# Designing an antibody Fv against acyl carrier protein

A serine flanked by aspartate and leucine is the landmark of this site on acyl carrier protein. In the cell, it bears the phosphopantetheine arm that holds growing fatty acids.

Target sequence: MSDVADRVRKIVVEHLGVEEDKVVEGASFIDDLGADSLDTVELVMAFEEEFGIEIPDDAAETIQSFGDAVKFIKEAS

Starting antibody: VH: QVQLQESGPGLVKPSETLSLTCTVSGFSETPALDHWVRQAPGKGLEWLGVIGGKTIRRYNTPFTSRLTISVDTSKNQFSLKLSSVTAADTAVYYCARQEPGYEEHWGQGTLVTVSS VL: EIVLTQSPDFQSVTPKEKVTITCRASQSVGDSLHWYQQKPDQSPKLLIKHATTLESGIPSRFSGSGSGTDFTLTINSLEAEDAATYYCQQYGTFPLTFGQGTKLEIK

This is the structural model for those sequences.
């Protein structure tokens, strides 16, 4: 797994049940991909497990889009 | 077949800290979200907060300054601490675990009375 | 915060009849709404998840409908064991909130 974006996209597609082509850089989990508040928490937990990282609570609040997630994970790796 | 059980003191003095533990047993699917909910006698349900994993916390607005939810993964437990309690905090306290697909498991609840 | 208003607060109903309970949200919650049943001295029991999906093990006489701000729980042929208090809960937006409850009694 060499591409962070591809791995994040797979998690989002599986968790939210959305089409892969909707998961673009600026796609908001809530506004564009149909996530609810519990989904956003579960996505962050899934990112932690996939990448073996810890996402602090204040950082988790700033992760609102696919691009936000990819950026954070790249910087934390 | 996940089972949850609340434990802790049934009586707490005003101004002190209410402390409860929820013990989770059985196989649990992940990721799971762990909630605390309370119900004052004769009243409706009130959501207190949720913990996701080790770091993520969301608290109901009136409780943000008094409530701490924590987890001990080695014991399969999560806990609630509510500081500076008054008689208004007298309630049955429930723990609940939400598994993927909105599957929920609730403890039986424990009554905590705040009284001198 | 999203306020959920249930109607009615209380209803006394004859067995075998249809019961309808409504839940209105102050803002849209999409489909992110659950229905719970609570009997005296028991924990809440999930009946309907995600507005319309019947929880496993729940009798088919229970159904949920609605989306956005207006939701309905229906009990098509009431049984004596359905005497309980019913709550809606939204999880579209933090904080999670419950409706005030609807108490059903059986005549």

None of these antibodies has been made or assayed; all structures and outcomes are computed. Numbering runs sequentially along each chain. Each variant is compared with the parent sequence, the best design so far, and its mutations are kept only if they improve on it.

## 1. Heavy-chain T55A and R58Y, light-chain F94N

Heavy-chain T55 touches target E54 and hydrogen-bonds to the target I55 backbone, heavy-chain R58 salt-bridges target D57, and light-chain F94 covers target S37, L38 and V41. What happens when all three change?

Predicted affinity decreases sharply. The complex cannot be modelled reliably, so contacts offer no explanation.

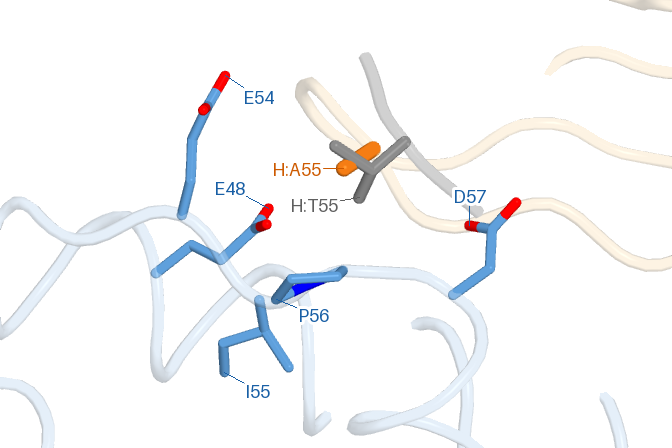
Heavy-chain T55A near target E54 and I55, with the old side chain gray, the new one orange and target residues blue. The close-ups each come from a single predicted structure, whose polar contacts are dashed; only those that persist from model to model count as bonds in the text.

## 2. Heavy-chain R57L, light-chain S32F

The heavy-chain R57 backbone hydrogen-bonds to target D57, and light-chain S32 to target D36. How do hydrophobic replacements fare?

Predicted binding is essentially unchanged. Leucine keeps the backbone bond, while phenylalanine lies against target A35 and D36, perhaps offsetting serine's lost bond.

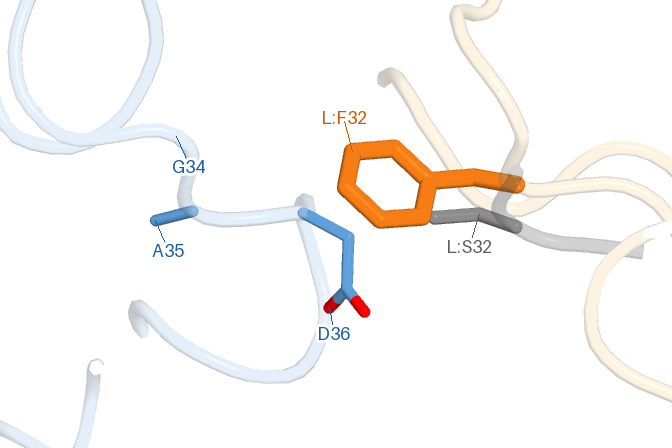
Light-chain S32F beside target G34, A35 and D36.

## 3. Heavy-chain R58Y, light-chain Y91L and G92S

Heavy-chain R58 pairs with target D57. Light-chain Y91 touches target D36 and L38 and, like light-chain G92, bonds through its backbone to target S37. What do these mutations do?

They are predicted to diminish binding. The new tyrosine meets target V41, and serine still bonds to target S37, but leucine retains only target L38. Lost polar contacts may be responsible.

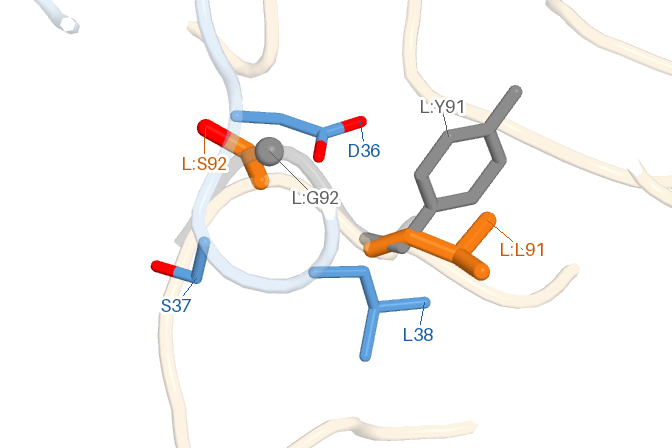
Light-chain Y91L and G92S near target D36, S37 and L38.

## 4. Heavy-chain L33F and Y102G

Heavy-chain L33 nestles among target L38, V41, E42 and M45, while heavy-chain Y102 hydrogen-bonds to target D36. What if one grows and the other shrinks?

A weaker binder is expected. Phenylalanine misses target M45, glycine makes no lasting contact, and hydrogen bonds elsewhere disappear, suggesting a disturbed fit.

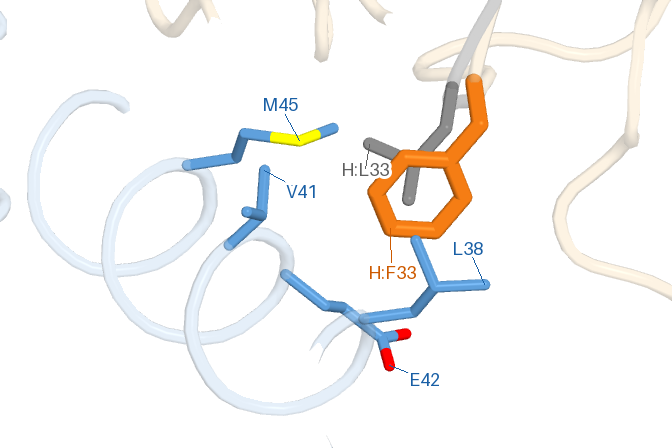
Heavy-chain L33F among target L38, V41, E42 and M45.

## 5. Heavy-chain I56R and R58K, light-chain G92P

Heavy-chain I56 rests on target V41, V44 and A60, heavy-chain R58 pairs with target D57, and light-chain G92 shares a backbone bond with target S37. How does the site respond?

The mutations are predicted to diminish binding greatly. No dependable structure emerges, although proline, lacking an amide hydrogen, might disrupt backbone bonding.

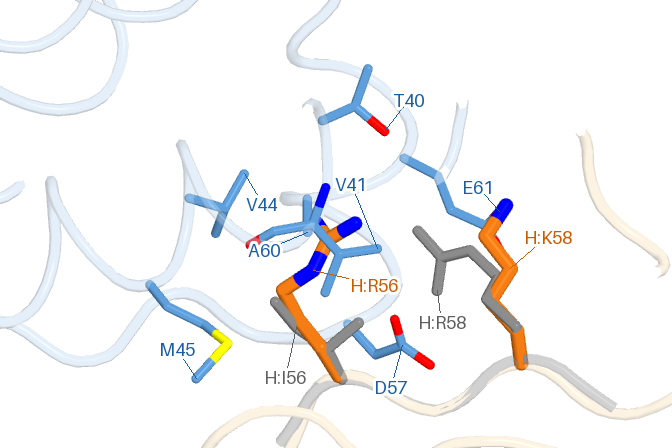
Heavy-chain I56R and R58K, overlaid on the parent's pose, near target V41, V44 and D57.

## 6. Heavy-chain T55V and R58K

Heavy-chain T55 bonds to the target I55 backbone, and heavy-chain R58 to target D57. What do conservative swaps do?

Predicted affinity decreases. Valine touches target I55 and P56 but has no hydroxyl for the hydrogen bond, and lysine pairs with target E61 instead. Either change could be the cause.

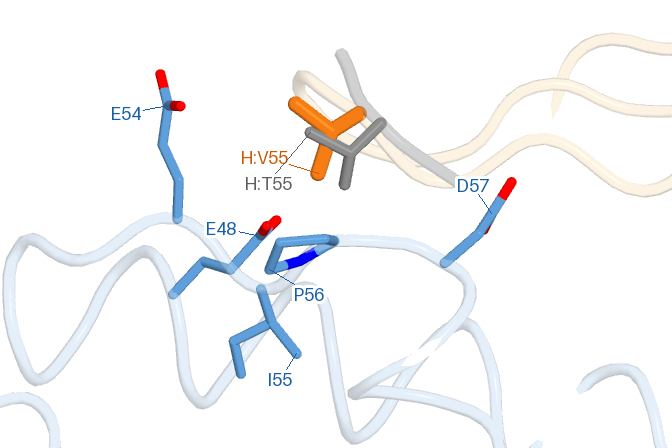
Heavy-chain T55V near target E54, I55 and P56.

## 7. Heavy-chain I56N and R58N

What if asparagines replace heavy-chain I56, on target V41, V44 and A60, and heavy-chain R58, the partner of target D57?

This variant is expected to be a weaker binder. Heavy-chain N56 touches target V44 and hydrogen-bonds to target E48, but heavy-chain N58 finds no stable partner, probably because it is short and uncharged.

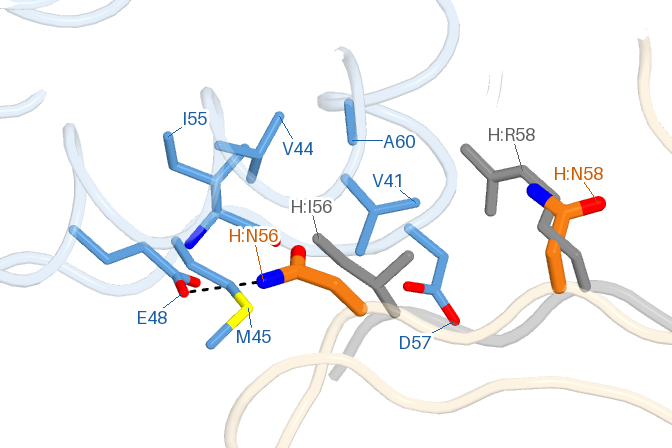
Heavy-chain I56N and R58N near target V44, E48 and D57.

## 8. Light-chain G30R

Light-chain G30 has no consistent contact with the target. What does a long, basic side chain do here?

It is predicted to boost binding, and the mutation joins the parent sequence. Arginine hydrogen-bonds to the target I30 backbone, and its charge probably suits this acidic protein.

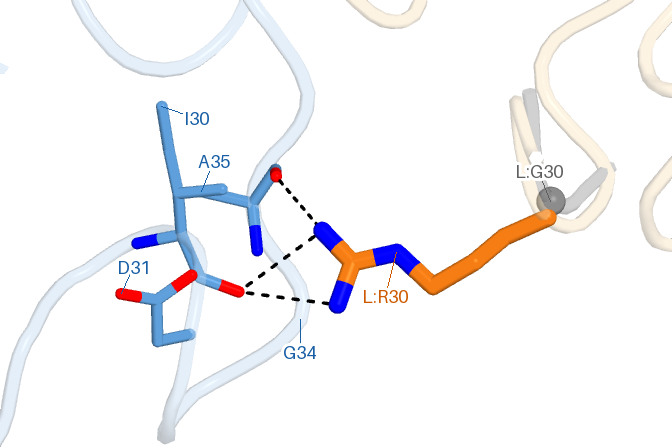
Light-chain G30R near target I30 and D31.

## 9. Heavy-chain A32W and G52V, light-chain R30G

Heavy-chain A32 and G52 graze target M45, the glycine also brushing target V41, while light-chain R30 bonds to target I30. What comes of adding bulk while removing the arginine?

Predicted affinity decreases. Valine settles against target V41 and M45, but tryptophan gains nothing and the bond to target I30 disappears. Undoing variant 8 likely explains some of the loss.

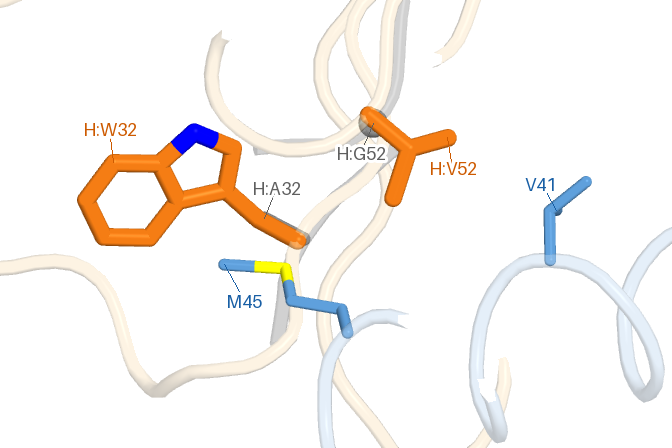
Heavy-chain G52V and A32W beside target V41 and M45.

## 10. Heavy-chain I56F, R58H and Q98H

Heavy-chain I56 contacts target V41 and V44, heavy-chain R58 pairs with target D57, and heavy-chain Q98 skims target L38 and E42. How do rings fare here?

A much weaker binder is expected. Heavy-chain H98 hydrogen-bonds to target E42 and the phenylalanine backbone to target D57, but losing the salt bridge and the packing against target V44 may outweigh this.

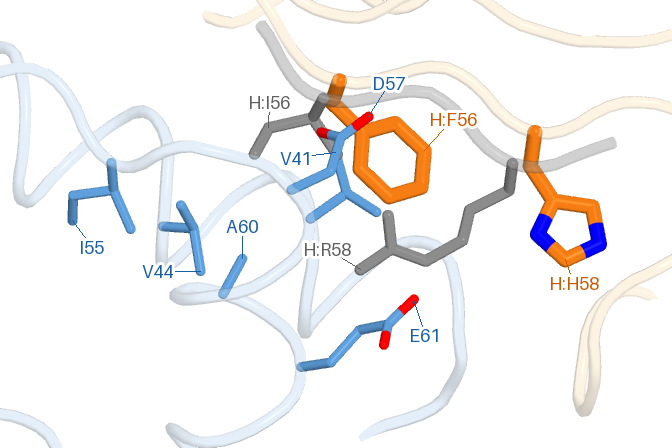
Heavy-chain I56F and R58H near target V41, V44 and D57.

## 11. Heavy-chain Y102H

Heavy-chain Y102 hydrogen-bonds to target D36. What changes with histidine?

Predicted affinity holds about steady. Histidine only brushes target D36 and L38, suggesting that the tyrosine's bond contributes little.

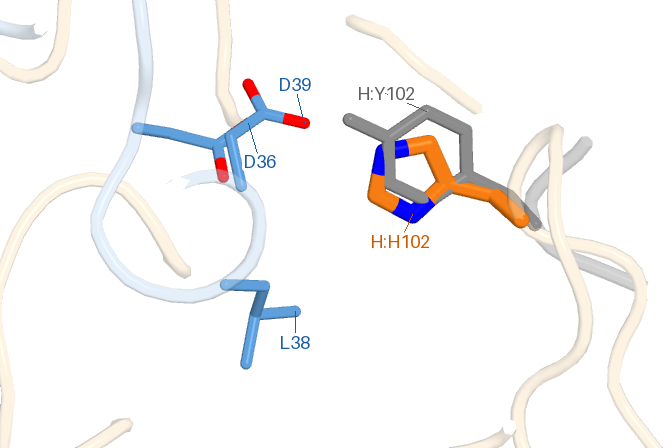
Heavy-chain Y102H near target D36, L38 and D39.

## 12. Heavy-chain I56N, light-chain Y91L

Heavy-chain I56 sits against target V41 and V44. Light-chain Y91 touches target D36 and L38, and its backbone bonds to target S37. How do these mutations behave together?

Predicted affinity increases, and both are carried forward. Asparagine meets target M45 and hydrogen-bonds to target E48, while leucine keeps the bonding to target S37. That serine's bonding with light-chain G92 rearranges and extends to light-chain T93. These changes apparently outweigh losses that include the heavy-chain R58 salt bridge. The setbacks in variants 3 and 7 may therefore reflect their other mutations.

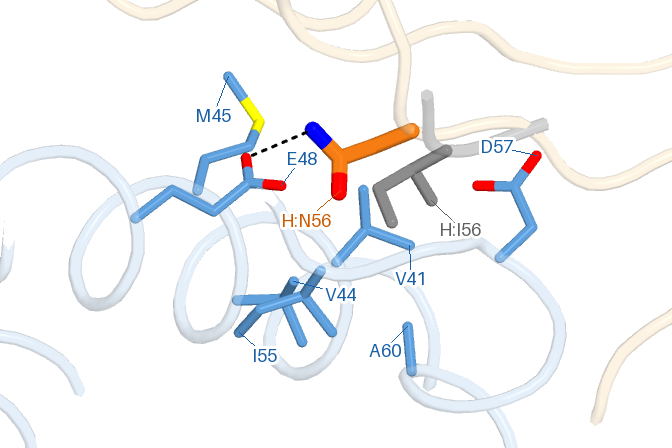
Heavy-chain I56N near target V44, M45 and E48.

## 13. Heavy-chain R57G

Heavy-chain R57 bonds to target D57 through its backbone. Does its side chain matter?

Removing it is predicted to diminish binding severely. The backbone bond survives, but heavy-chain N56 loses target M45 and E48. Since leucine is tolerated in variant 2, glycine's flexibility is a likelier cause than lost charge.

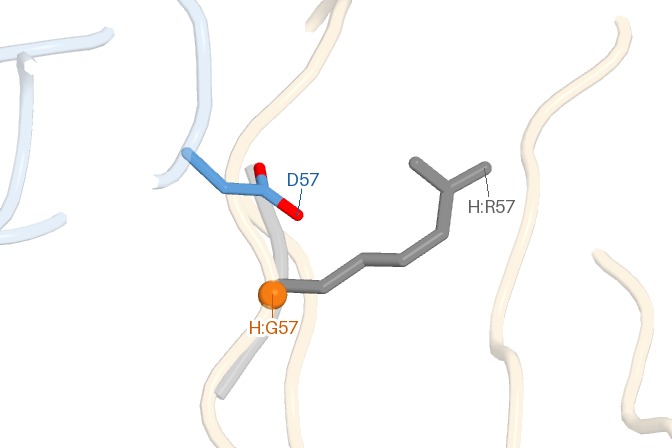
Heavy-chain R57G beside target D57.

## 14. Heavy-chain A32V and R57K, light-chain T93S

Heavy-chain A32 grazes target M45, while the backbones of heavy-chain R57 and light-chain T93 bond to target D57 and S37, respectively. What follows from these modest swaps?

The variant is expected to be a stronger binder and becomes the parent sequence. Those contacts persist, and lysine adds a salt bridge to target D57. This plausibly explains the gain, though no variant isolates it.

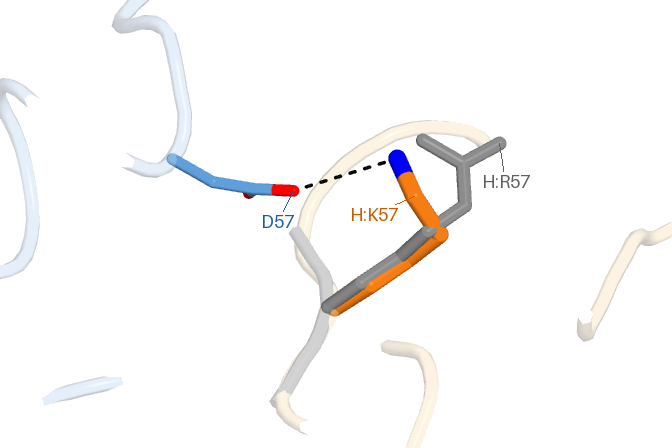
Heavy-chain R57K beside target D57.

## 15. Light-chain F94H

Light-chain F94 covers target S37, L38 and V41, with a backbone bond to that serine. What does a smaller, polar ring do?

Predicted affinity decreases steeply. Histidine keeps only a glancing contact with target S37, probably because it suits the adjoining hydrophobic patch poorly.

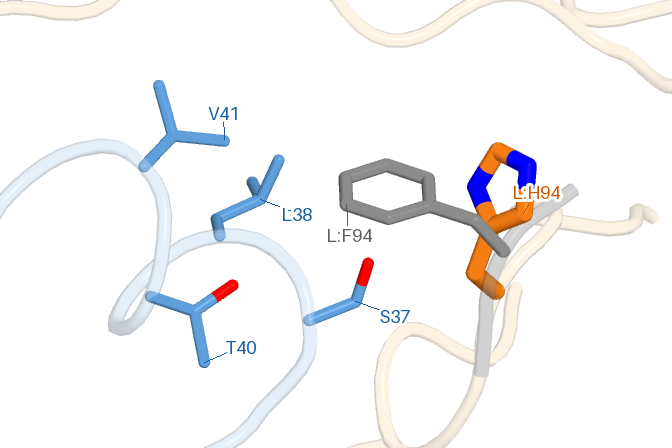
Light-chain F94H near target S37, L38 and V41.

## 16. Heavy-chain G52N, light-chain R30Y and F94S

Heavy-chain G52 skims target M45, light-chain R30 now bonds to the target D31 backbone, and light-chain F94 covers target S37, L38 and V41. What does replacing them do?

A far weaker binder is expected, with no trustworthy structure to inspect. Variants 8 and 15 suggest that both light-chain mutations could contribute.

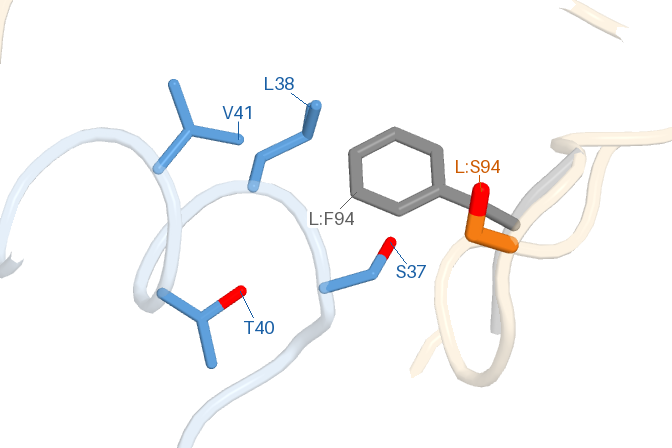
Light-chain F94S near target S37, L38 and V41.

## What this target wants

Variant 14 is the best design, predicted to bind far more strongly than the starting antibody. It carries heavy-chain A32V, I56N and R57K with light-chain G30R, Y91L and T93S.

Final sequence: VH: QVQLQESGPGLVKPSETLSLTCTVSGFSETPVLDHWVRQAPGKGLEWLGVIGGKTNKRYNTPFTSRLTISVDTSKNQFSLKLSSVTAADTAVYYCARQEPGYEEHWGQGTLVTVSS VL: EIVLTQSPDFQSVTPKEKVTITCRASQSVRDSLHWYQQKPDQSPKLLIKHATTLESGIPSRFSGSGSGTDFTLTINSLEAEDAATYYCQQLGSFPLTFGQGTKLEIK

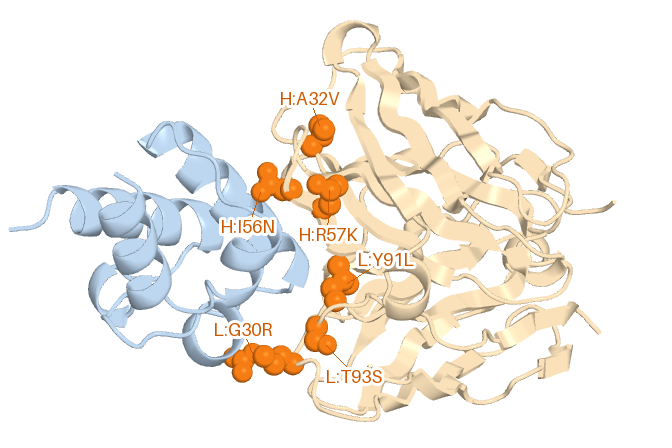
The final complex, with the target pale blue, the antibody pale orange and side chains that differ from the start as orange spheres.

The predictions favor hydrophobic cover over target L38 and V41, above all from light-chain F94, supported by heavy-chain L33 and light-chain L96. Alongside, the backbone of light-chain residues 91–94 hydrogen-bonds to target S37.

Around this core, they favor basic and polar side chains: light-chain R30 reaching the backbone around target D31, and heavy-chain N56, K57 and R58 meeting target E48, D57 and E61, respectively. Heavy-chain position 102 accepts tyrosine or histidine.

They argue most clearly against polar residues at light-chain 94 and glycine at heavy-chain 57. Every variant replacing heavy-chain R58 also loses predicted affinity, though always alongside other mutations.